Notebook: side-chain changes in a nanobody against a DUF2007 domain-containing protein

The target is a DUF2007 domain-containing protein from Bacteroidota. Residues are numbered sequentially along each chain as shown.

Target sequence: MEEQFVLIATAADIYEGEIIRGMLEENGIEATLINKKDSEFLIGEVEVYVPADQVGQSREILKLHDEE
Starting nanobody: EVQLVESGGGLVQAGGFLRLSCELRGSISSLRVSAWFRQAPGKEREFVAGMSNSARYAEFVKGRFTISRDNAKSTVYLQMSSLKPEDTAIYFCARFSFDLVELREEDAKYWGRGTQVTVSS

Predicted starting complex, target first:
Amino acid sequence: MEEQFVLIATAADIYEGEIIRGMLEENGIEATLINKKDSEFLIGEVEVYVPADQVGQSREILKLHDEE
Amino acid sequence: EVQLVESGGGLVQAGGFLRLSCELRGSISSLRVSAWFRQAPGKEREFVAGMSNSARYAEFVKGRFTISRDNAKSTVYLQMSSLKPEDTAIYFCARFSFDLVELREEDAKYWGRGTQVTVSS
Repeated sequence: MEEQFVLIATAADIYEGEIIRGMLEENGIEATLINKKDSEFLIGEVEVYVPADQVGQSREILKLHDEE
Repeated sequence: EVQLVESGGGLVQAGGFLRLSCELRGSISSLRVSAWFRQAPGKEREFVAGMSNSARYAEFVKGRFTISRDNAKSTVYLQMSSLKPEDTAIYFCARFSFDLVELREEDAKYWGRGTQVTVSS
């Protein structure tokens, strides 16, 4: 079946993106990163996508993980 | 503890200028996004401007406001120009832990107490 993914957050680089994805996946959310940061000019961001039906759950997970 | 303190509000004539400030007192490293919201009497609190790696603005701003920051002073600013009576509101600063695509009121981690901006015609 077709599954829609929506952009929920951005990160400054792939390392920050992986942290966000890890938090989401640890809690059962299928997150996907798309790195749109231009390696030549270092412009752009890393995009974090989640399934459309898990947007609310994803926001709650990120809200609870506010720092270390 | 974290405290956000707004200042710079006041009464100004239409077409005028104001610079709002929001000082962060206390510190945690996970407050990545600074934002300004406003609330007019009888209306819902609405997003005005946000700052992470770059600035973003609500559509009604139309280039009249500029968000900026001074990390050495832990302060974010909202430079307001070409003010209109409909800009009259209490302006609140807010901080978010993550750079969410949509910065909604309920997702903010910390809020300031607000500063009143009144624009007379």

Nothing here has been tested in an assay: the structures, and every effect on binding, are a model's predictions.

1. The first change to the starting nanobody is R104T, in CDR3. If the binder is edited this way, it is predicted to bind the target less strongly, so the starting design stays the best so far. Neither version has a modelled pose that can be trusted, so no contact explains the drop. What is certain is the chemistry: a long, positively charged side chain gives way to a short, neutral, polar one. The loss suggests that some part of arginine's reach or charge is useful here.

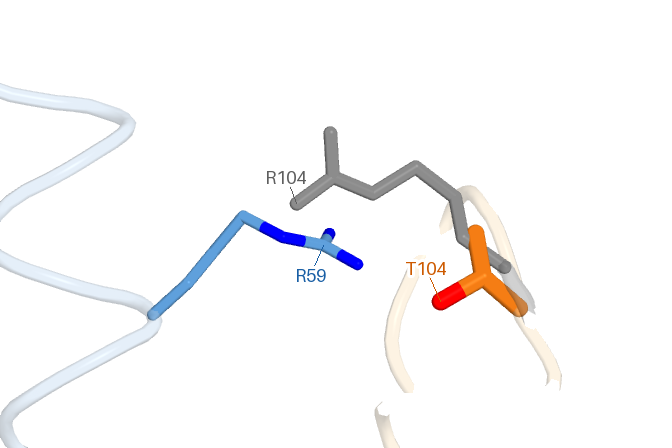
Close-up of R104T, with the old side chain in gray, the new one in orange and the target's R59 in blue. Here and below, any dashes link polar atoms that lie close in one sampled model; the text follows the consensus of the predictions, so the two can differ.

2. Two changes go into the starting design together: N53L in CDR2 and R104Y in CDR3. Their effect on target engagement is a predicted reduction relative to the best design so far, and neither is kept. Again there is no reliable pose before or after. N53L trades a polar side chain for a greasy one, while R104Y trades a charged chain for an aromatic ring. The contacts cannot say which change costs more, or why.

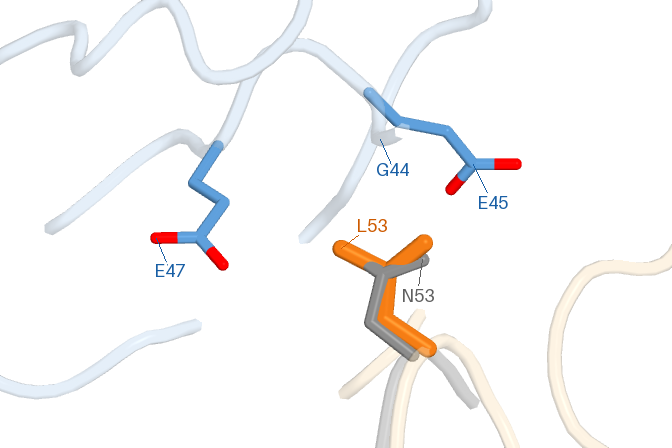
Close-up of N53L, with the old binder laid onto the new pose and the target's G44, E45 and E47 drawn.

3. The change is D99N, in CDR3, again on the starting design. The predicted affinity of this variant probably rises above that of the best design so far, and D99N is carried forward. The model now settles on a confident pose. In it, the binder's N99 hydrogen-bonds to T10, on a strand of the target, and the two backbones are hydrogen-bonded there as well. Asparagine is nearly the same size as aspartate but carries no charge, so a likely reason for the gain is that a neutral polar group suits this spot beside T10 better than an acid.

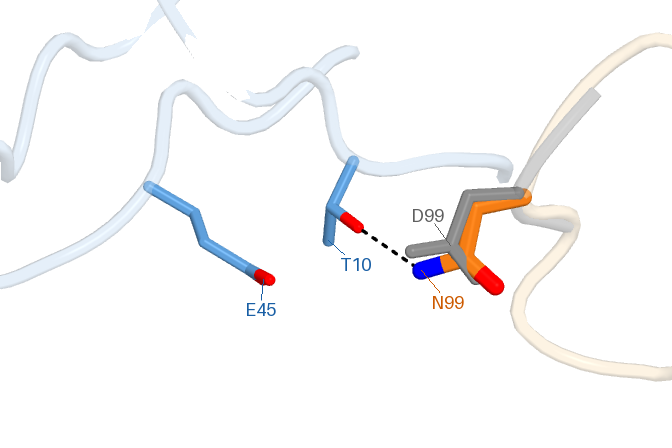
Close-up of D99N, with the target's T10 and E45 drawn.

4. The best design so far, now with N99, takes S29E in CDR1 and D107W in CDR3. Should the binder carry both, its affinity for the target is predicted to fall, and by a large margin; both are dropped. Before the changes, the binder's D107 lies against the target's R59 and forms a salt bridge with it, while S29 has no lasting contact. Afterward the pose is no longer reliable. Tryptophan has no charge with which to replace that salt bridge, which may be part of the loss, but S29E arrives at the same time and its share is unknown.

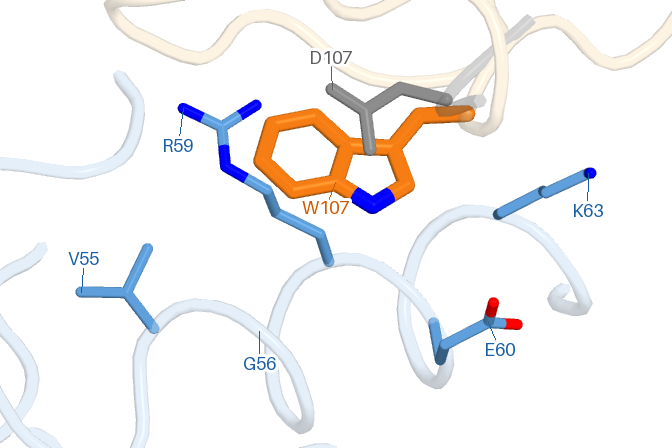
Close-up of D107W, with the variant laid onto the earlier design's pose and the target's V55, G56, R59, E60 and K63 drawn.

5. A single change, A108W, is made in CDR3 of the best design so far. If the binder is edited this way, it is predicted to bind the target less strongly, so A108 stays. This alanine only grazes the target's K63, and with tryptophan in its place the model loses its confident pose. Since the original contact is so slight, the likelier problem is the bulk that arrives rather than the contact that leaves.

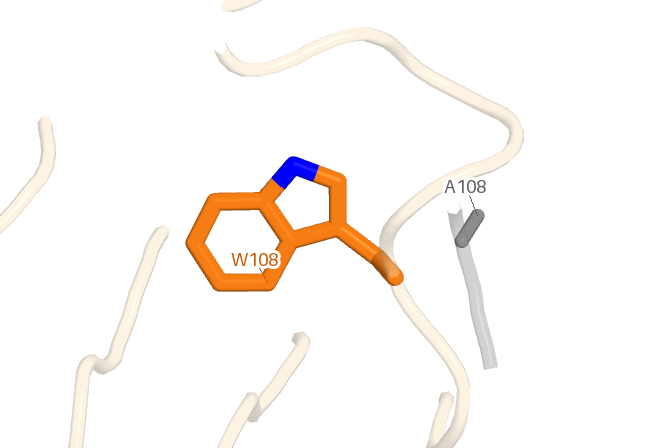
Close-up of A108W, with no target residue close enough to be drawn.

6. Two CDR3 changes, L100I and R104H, are made together on the best design so far. The effect on target engagement is a predicted reduction, and neither is kept. L100 lightly touches the target's I8, A9, R59 and L62. R104 rests against R59 even though both are positively charged. The variant has no dependable pose. Isoleucine is as greasy as leucine, so a loss of greasiness at 100 does not explain the result; the blame could lie with its different shape, with the histidine, or with both.

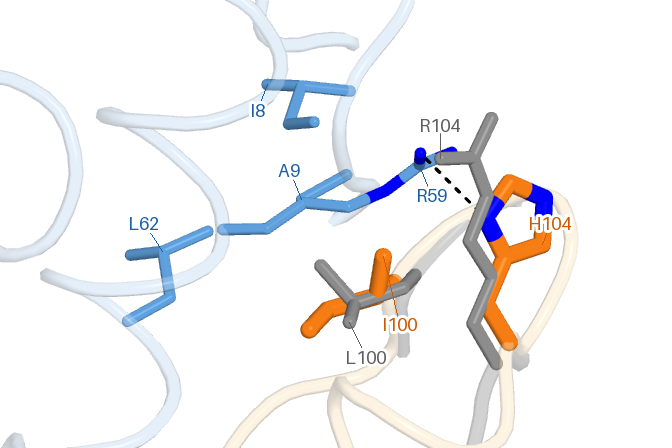
Close-up of L100I and R104H, with the target's I8, A9, R59 and L62 drawn.

7. The change is S97D, in CDR3 of the best design so far. The variant's predicted affinity probably stays level with the best design so far, and the change is not adopted. The serine has a faint contact with the target's L62; the aspartate has an equally faint one with H65, in the tail that follows the target's last helix. Elsewhere, the binder's D107 no longer lies against R59. One weak contact replaces another, which fits a result with little movement.

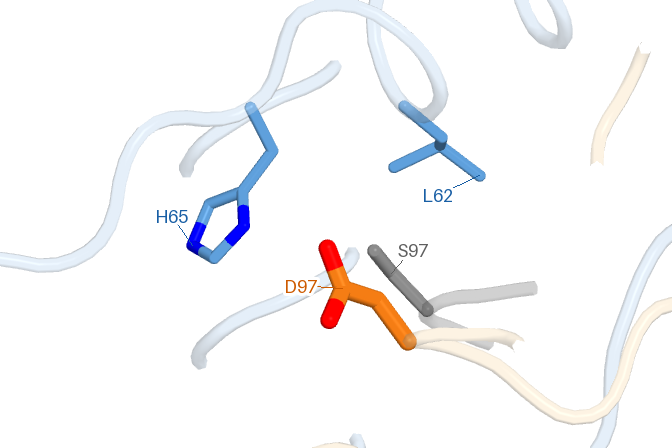
Close-up of S97D, with the target's L62 and H65 drawn.

8. The best design so far takes I28T in CDR1 and S97I in CDR3. Should the binder carry both, its affinity for the target is predicted to rise, and both are carried forward. Position 28 has no lasting contact in either version. Position 97 moves from a light touch on the target's L62 to a firmer contact with H65, although K109 gives up a hydrogen bond to the backbone of H65. The larger, greasy isoleucine probably covers H65 better than serine does, but I28T has not been separated from it.

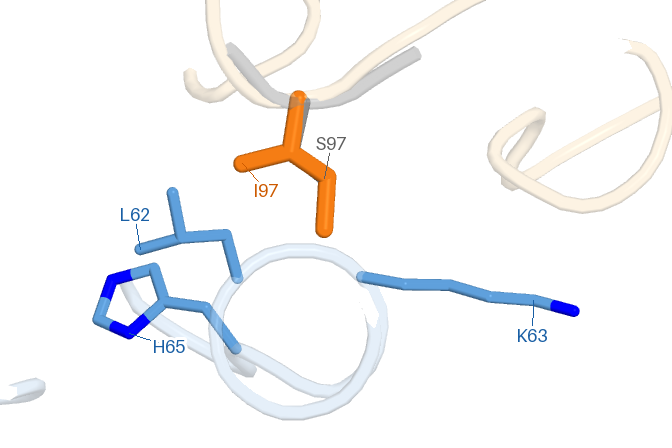
Close-up of S97I, with the target's L62, K63 and H65 drawn.

9. Two more CDR3 changes, V101F and E106W, are made on the best design so far. If the binder is edited this way, it is predicted to bind the target much less strongly, and both are dropped. V101 sits against L7, I8 and A9 on the target's strand, with a backbone-to-backbone hydrogen bond to I8. E106 uses its own backbone to hydrogen-bond to K63. The variant keeps no trustworthy pose. Phenylalanine may be too bulky for a place that valine fills, though the pair leaves E106W equally open to blame.

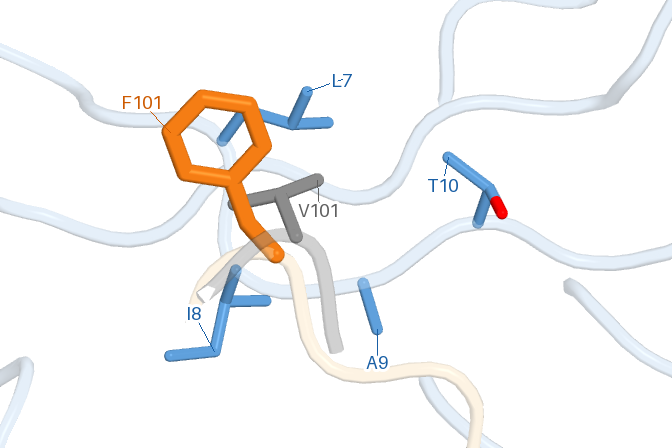
Close-up of V101F, with the target's L7, I8, A9 and T10 drawn.

10. V101W is now made alone on the best design so far. The effect on target engagement is a large predicted reduction, and V101 stays. The same valine contacts with L7, I8 and A9 are at stake, along with the backbone pairing to I8, and the confident pose is lost once more. With no second change to share the blame, the result points to size: a large aromatic ring probably does not fit where the small valine lies against the strand.

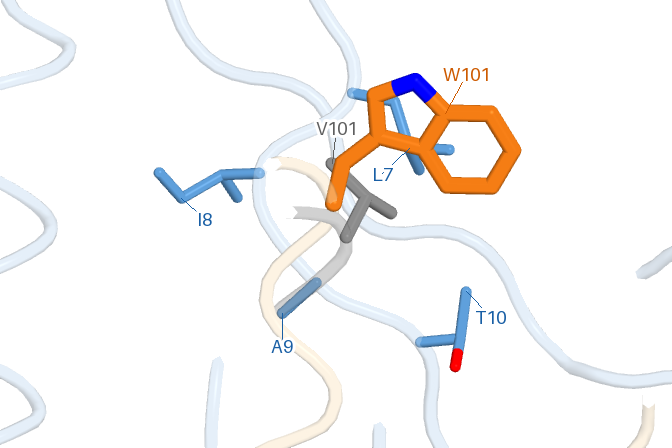
Close-up of V101W, with the target's L7, I8, A9 and T10 drawn.

11. Three CDR3 changes go together into the best design so far: N99H, E102D and R104E. The variant's predicted affinity probably sinks far below that of the best design so far, and none is kept. N99 holds T10 by hydrogen bonds, E102 hydrogen-bonds to R59 through its backbone, and R104 lies against R59. None of this survives in a reliable pose. R104E would set an acid near the basic R59, so charge alone would not predict a loss there. The trio cannot be pulled apart.

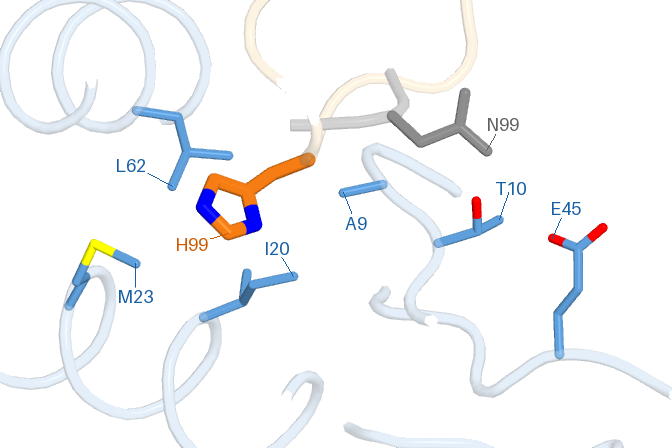
Close-up of N99H, with the target's A9, T10, I20, M23, E45 and L62 drawn.

12. Another CDR3 trio, F98H, V101Y and E102Q, is made on the best design so far. Should the binder carry it, its affinity for the target is predicted to fall by a large margin, and all three are dropped. F98 lies in a largely greasy patch formed by the target's I20, M23, L62 and H65. V101 and E102 have the strand and R59 contacts already described. The pose becomes unreliable. Histidine is more polar than phenylalanine and probably suits that patch less well, but the other two changes may matter as much.

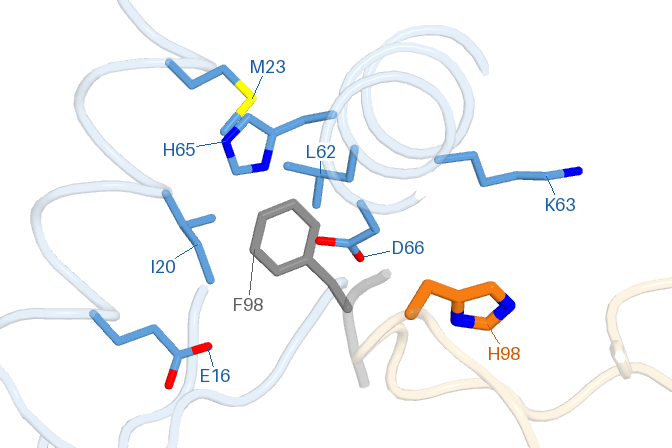
Close-up of F98H, with the target's E16, I20, M23, L62, K63, H65 and D66 drawn.

13. The best design so far takes R104L and D107S, both in CDR3. If the binder is edited this way, it is predicted to bind the target more strongly, and both are carried forward. L104 still rests against the target's R59, now without a like charge beside it. S107 only brushes R59 and K63, so the D107 salt bridge is gone, as is the E102 backbone hydrogen bond to R59. Leucine's greasy bulk without the charge may outweigh those losses. Removing the charge is not enough by itself, since R104T did that in the starting design and scored worse.

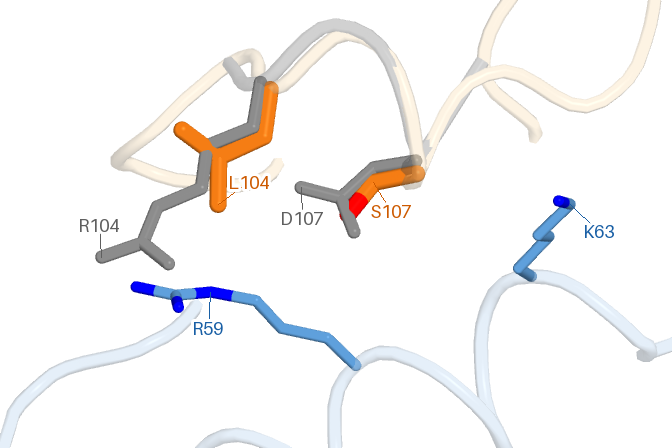
Close-up of R104L and D107S, with the target's R59 and K63 drawn.

14. Three changes, S29N and S34M in CDR1 and F96Y in CDR3, are made on the best design so far. The effect on target engagement is a large predicted improvement, and all three are carried forward. None of the new side chains has a lasting contact with the target. The differences lie nearby: the binder's S27 hydrogen-bonds to E68, R32 lies against E67 while losing its salt bridge with E16, and R95 forms a salt bridge with E67. The benefit is probably indirect, with basic side chains meeting the target's acidic tail, but which change brings it about is unknown.

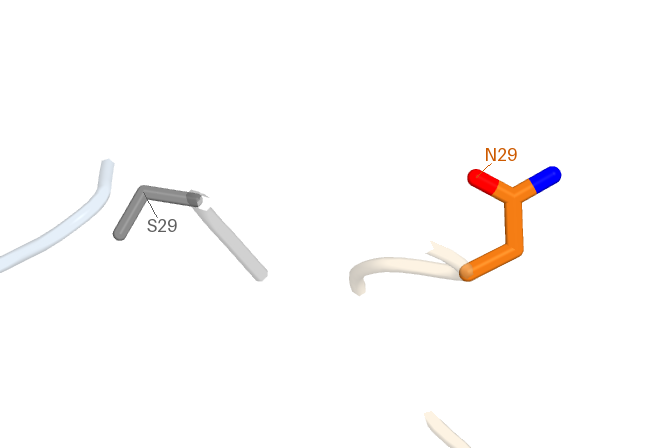
Close-up of S29N, with the old binder laid onto the new pose and no target residue close enough to be drawn.

15. The CDR3 changes F98L, A108G and K109L are made together on the best design so far. The variant's predicted affinity probably sinks far below that of the best design so far, and none is kept. F98 fills the patch around I20, M23, L62 and H65, A108 grazes K63, and K109 lies along K63 and L64 while its side chain hydrogen-bonds to the backbone of H65. The variant has no dependable pose. Leucine cannot make K109's hydrogen bond, a plausible part of the loss, but the three effects remain mixed.

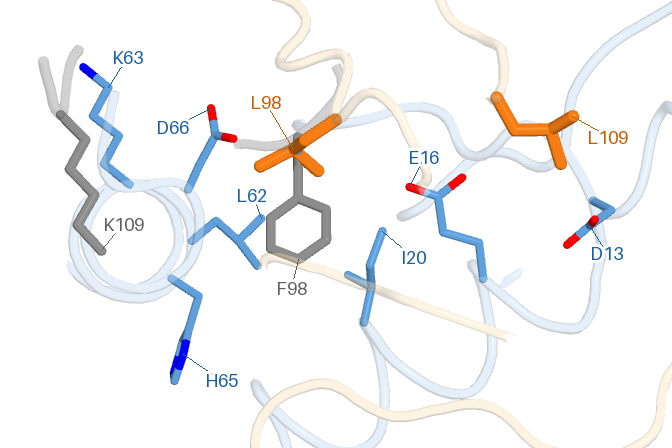
Close-up of F98L and K109L, with the target's D13, E16, I20, L62, K63, H65 and D66 drawn.

16. Two CDR1 changes, S27Y and R32E, are made on the best design so far. Should the binder carry both, its affinity for the target is predicted to fall by a large margin, and neither is kept. Y27 lies against the target's E68 where S27 had hydrogen-bonded to it. E32 loses both the contact and the salt bridge that R32 makes with E67, and L100 comes away from L62. An acid facing the acidic E67 is probably unfavorable, though S27Y may add to the damage.

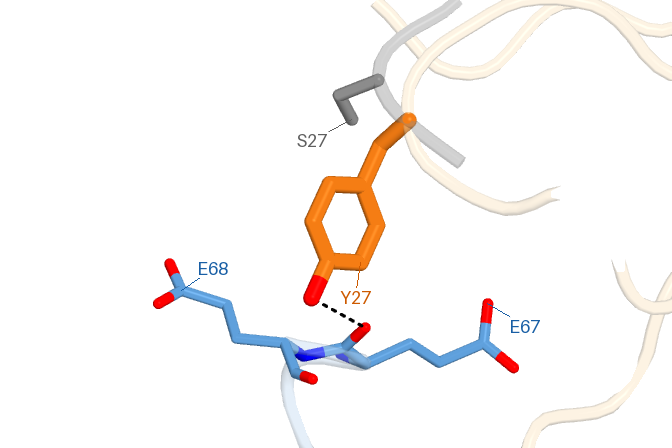
Close-up of S27Y, with the target's E67 and E68 drawn.

The best design overall is the one reached in paragraph 14. It carries I28T, S29N, S34M, F96Y, S97I, D99N, R104L and D107S, has a confident modelled pose, and is predicted to bind far more strongly than the starting nanobody.

Final design: EVQLVESGGGLVQAGGFLRLSCELRGSTNSLRVMAWFRQAPGKEREFVAGMSNSARYAEFVKGRFTISRDNAKSTVYLQMSSLKPEDTAIYFCARYIFNLVELLEESAKYWGRGTQVTVSS

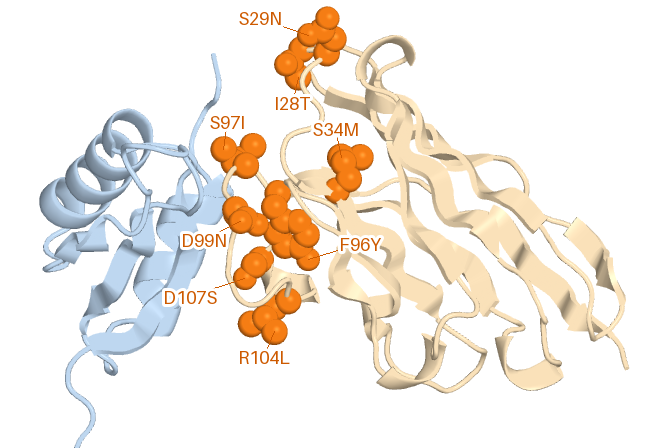
The whole final complex, with the target in pale blue, the binder in pale orange and the side chains that differ from the start as orange spheres.

What this target wants from a binder, as far as the predictions go, is a CDR3 that lies along its L7 to T10 strand and its last helix, with basic residues reaching the acidic tail. At 101 they favor a small, greasy valine: tryptophan alone is far worse, and phenylalanine and tyrosine fail in company. At 99 they favor neutral asparagine over aspartate, next to T10. At 98 phenylalanine fills the patch around I20, M23, L62 and H65; histidine and leucine both appear in failed combinations, so the case for the aromatic ring is good but not isolated.

At 97 a greasy isoleucine against H65 looks useful, while aspartate gains nothing over serine. At 104 leucine is the only replacement for arginine that comes with a gain, although it arrives with D107S. Position 108 should not take tryptophan, and glycine there is untested on its own. Lysine at 109 seems worth keeping for its hold on H65.

Toward the tail, the predictions favor arginine at 32 and 95, facing E67, and serine at 27, beside E68. R95 is never varied, so its value is inferred from its contact alone. The main things to avoid are large aromatics against the strand, acids facing E67, and changes that disturb several CDR3 contacts at once.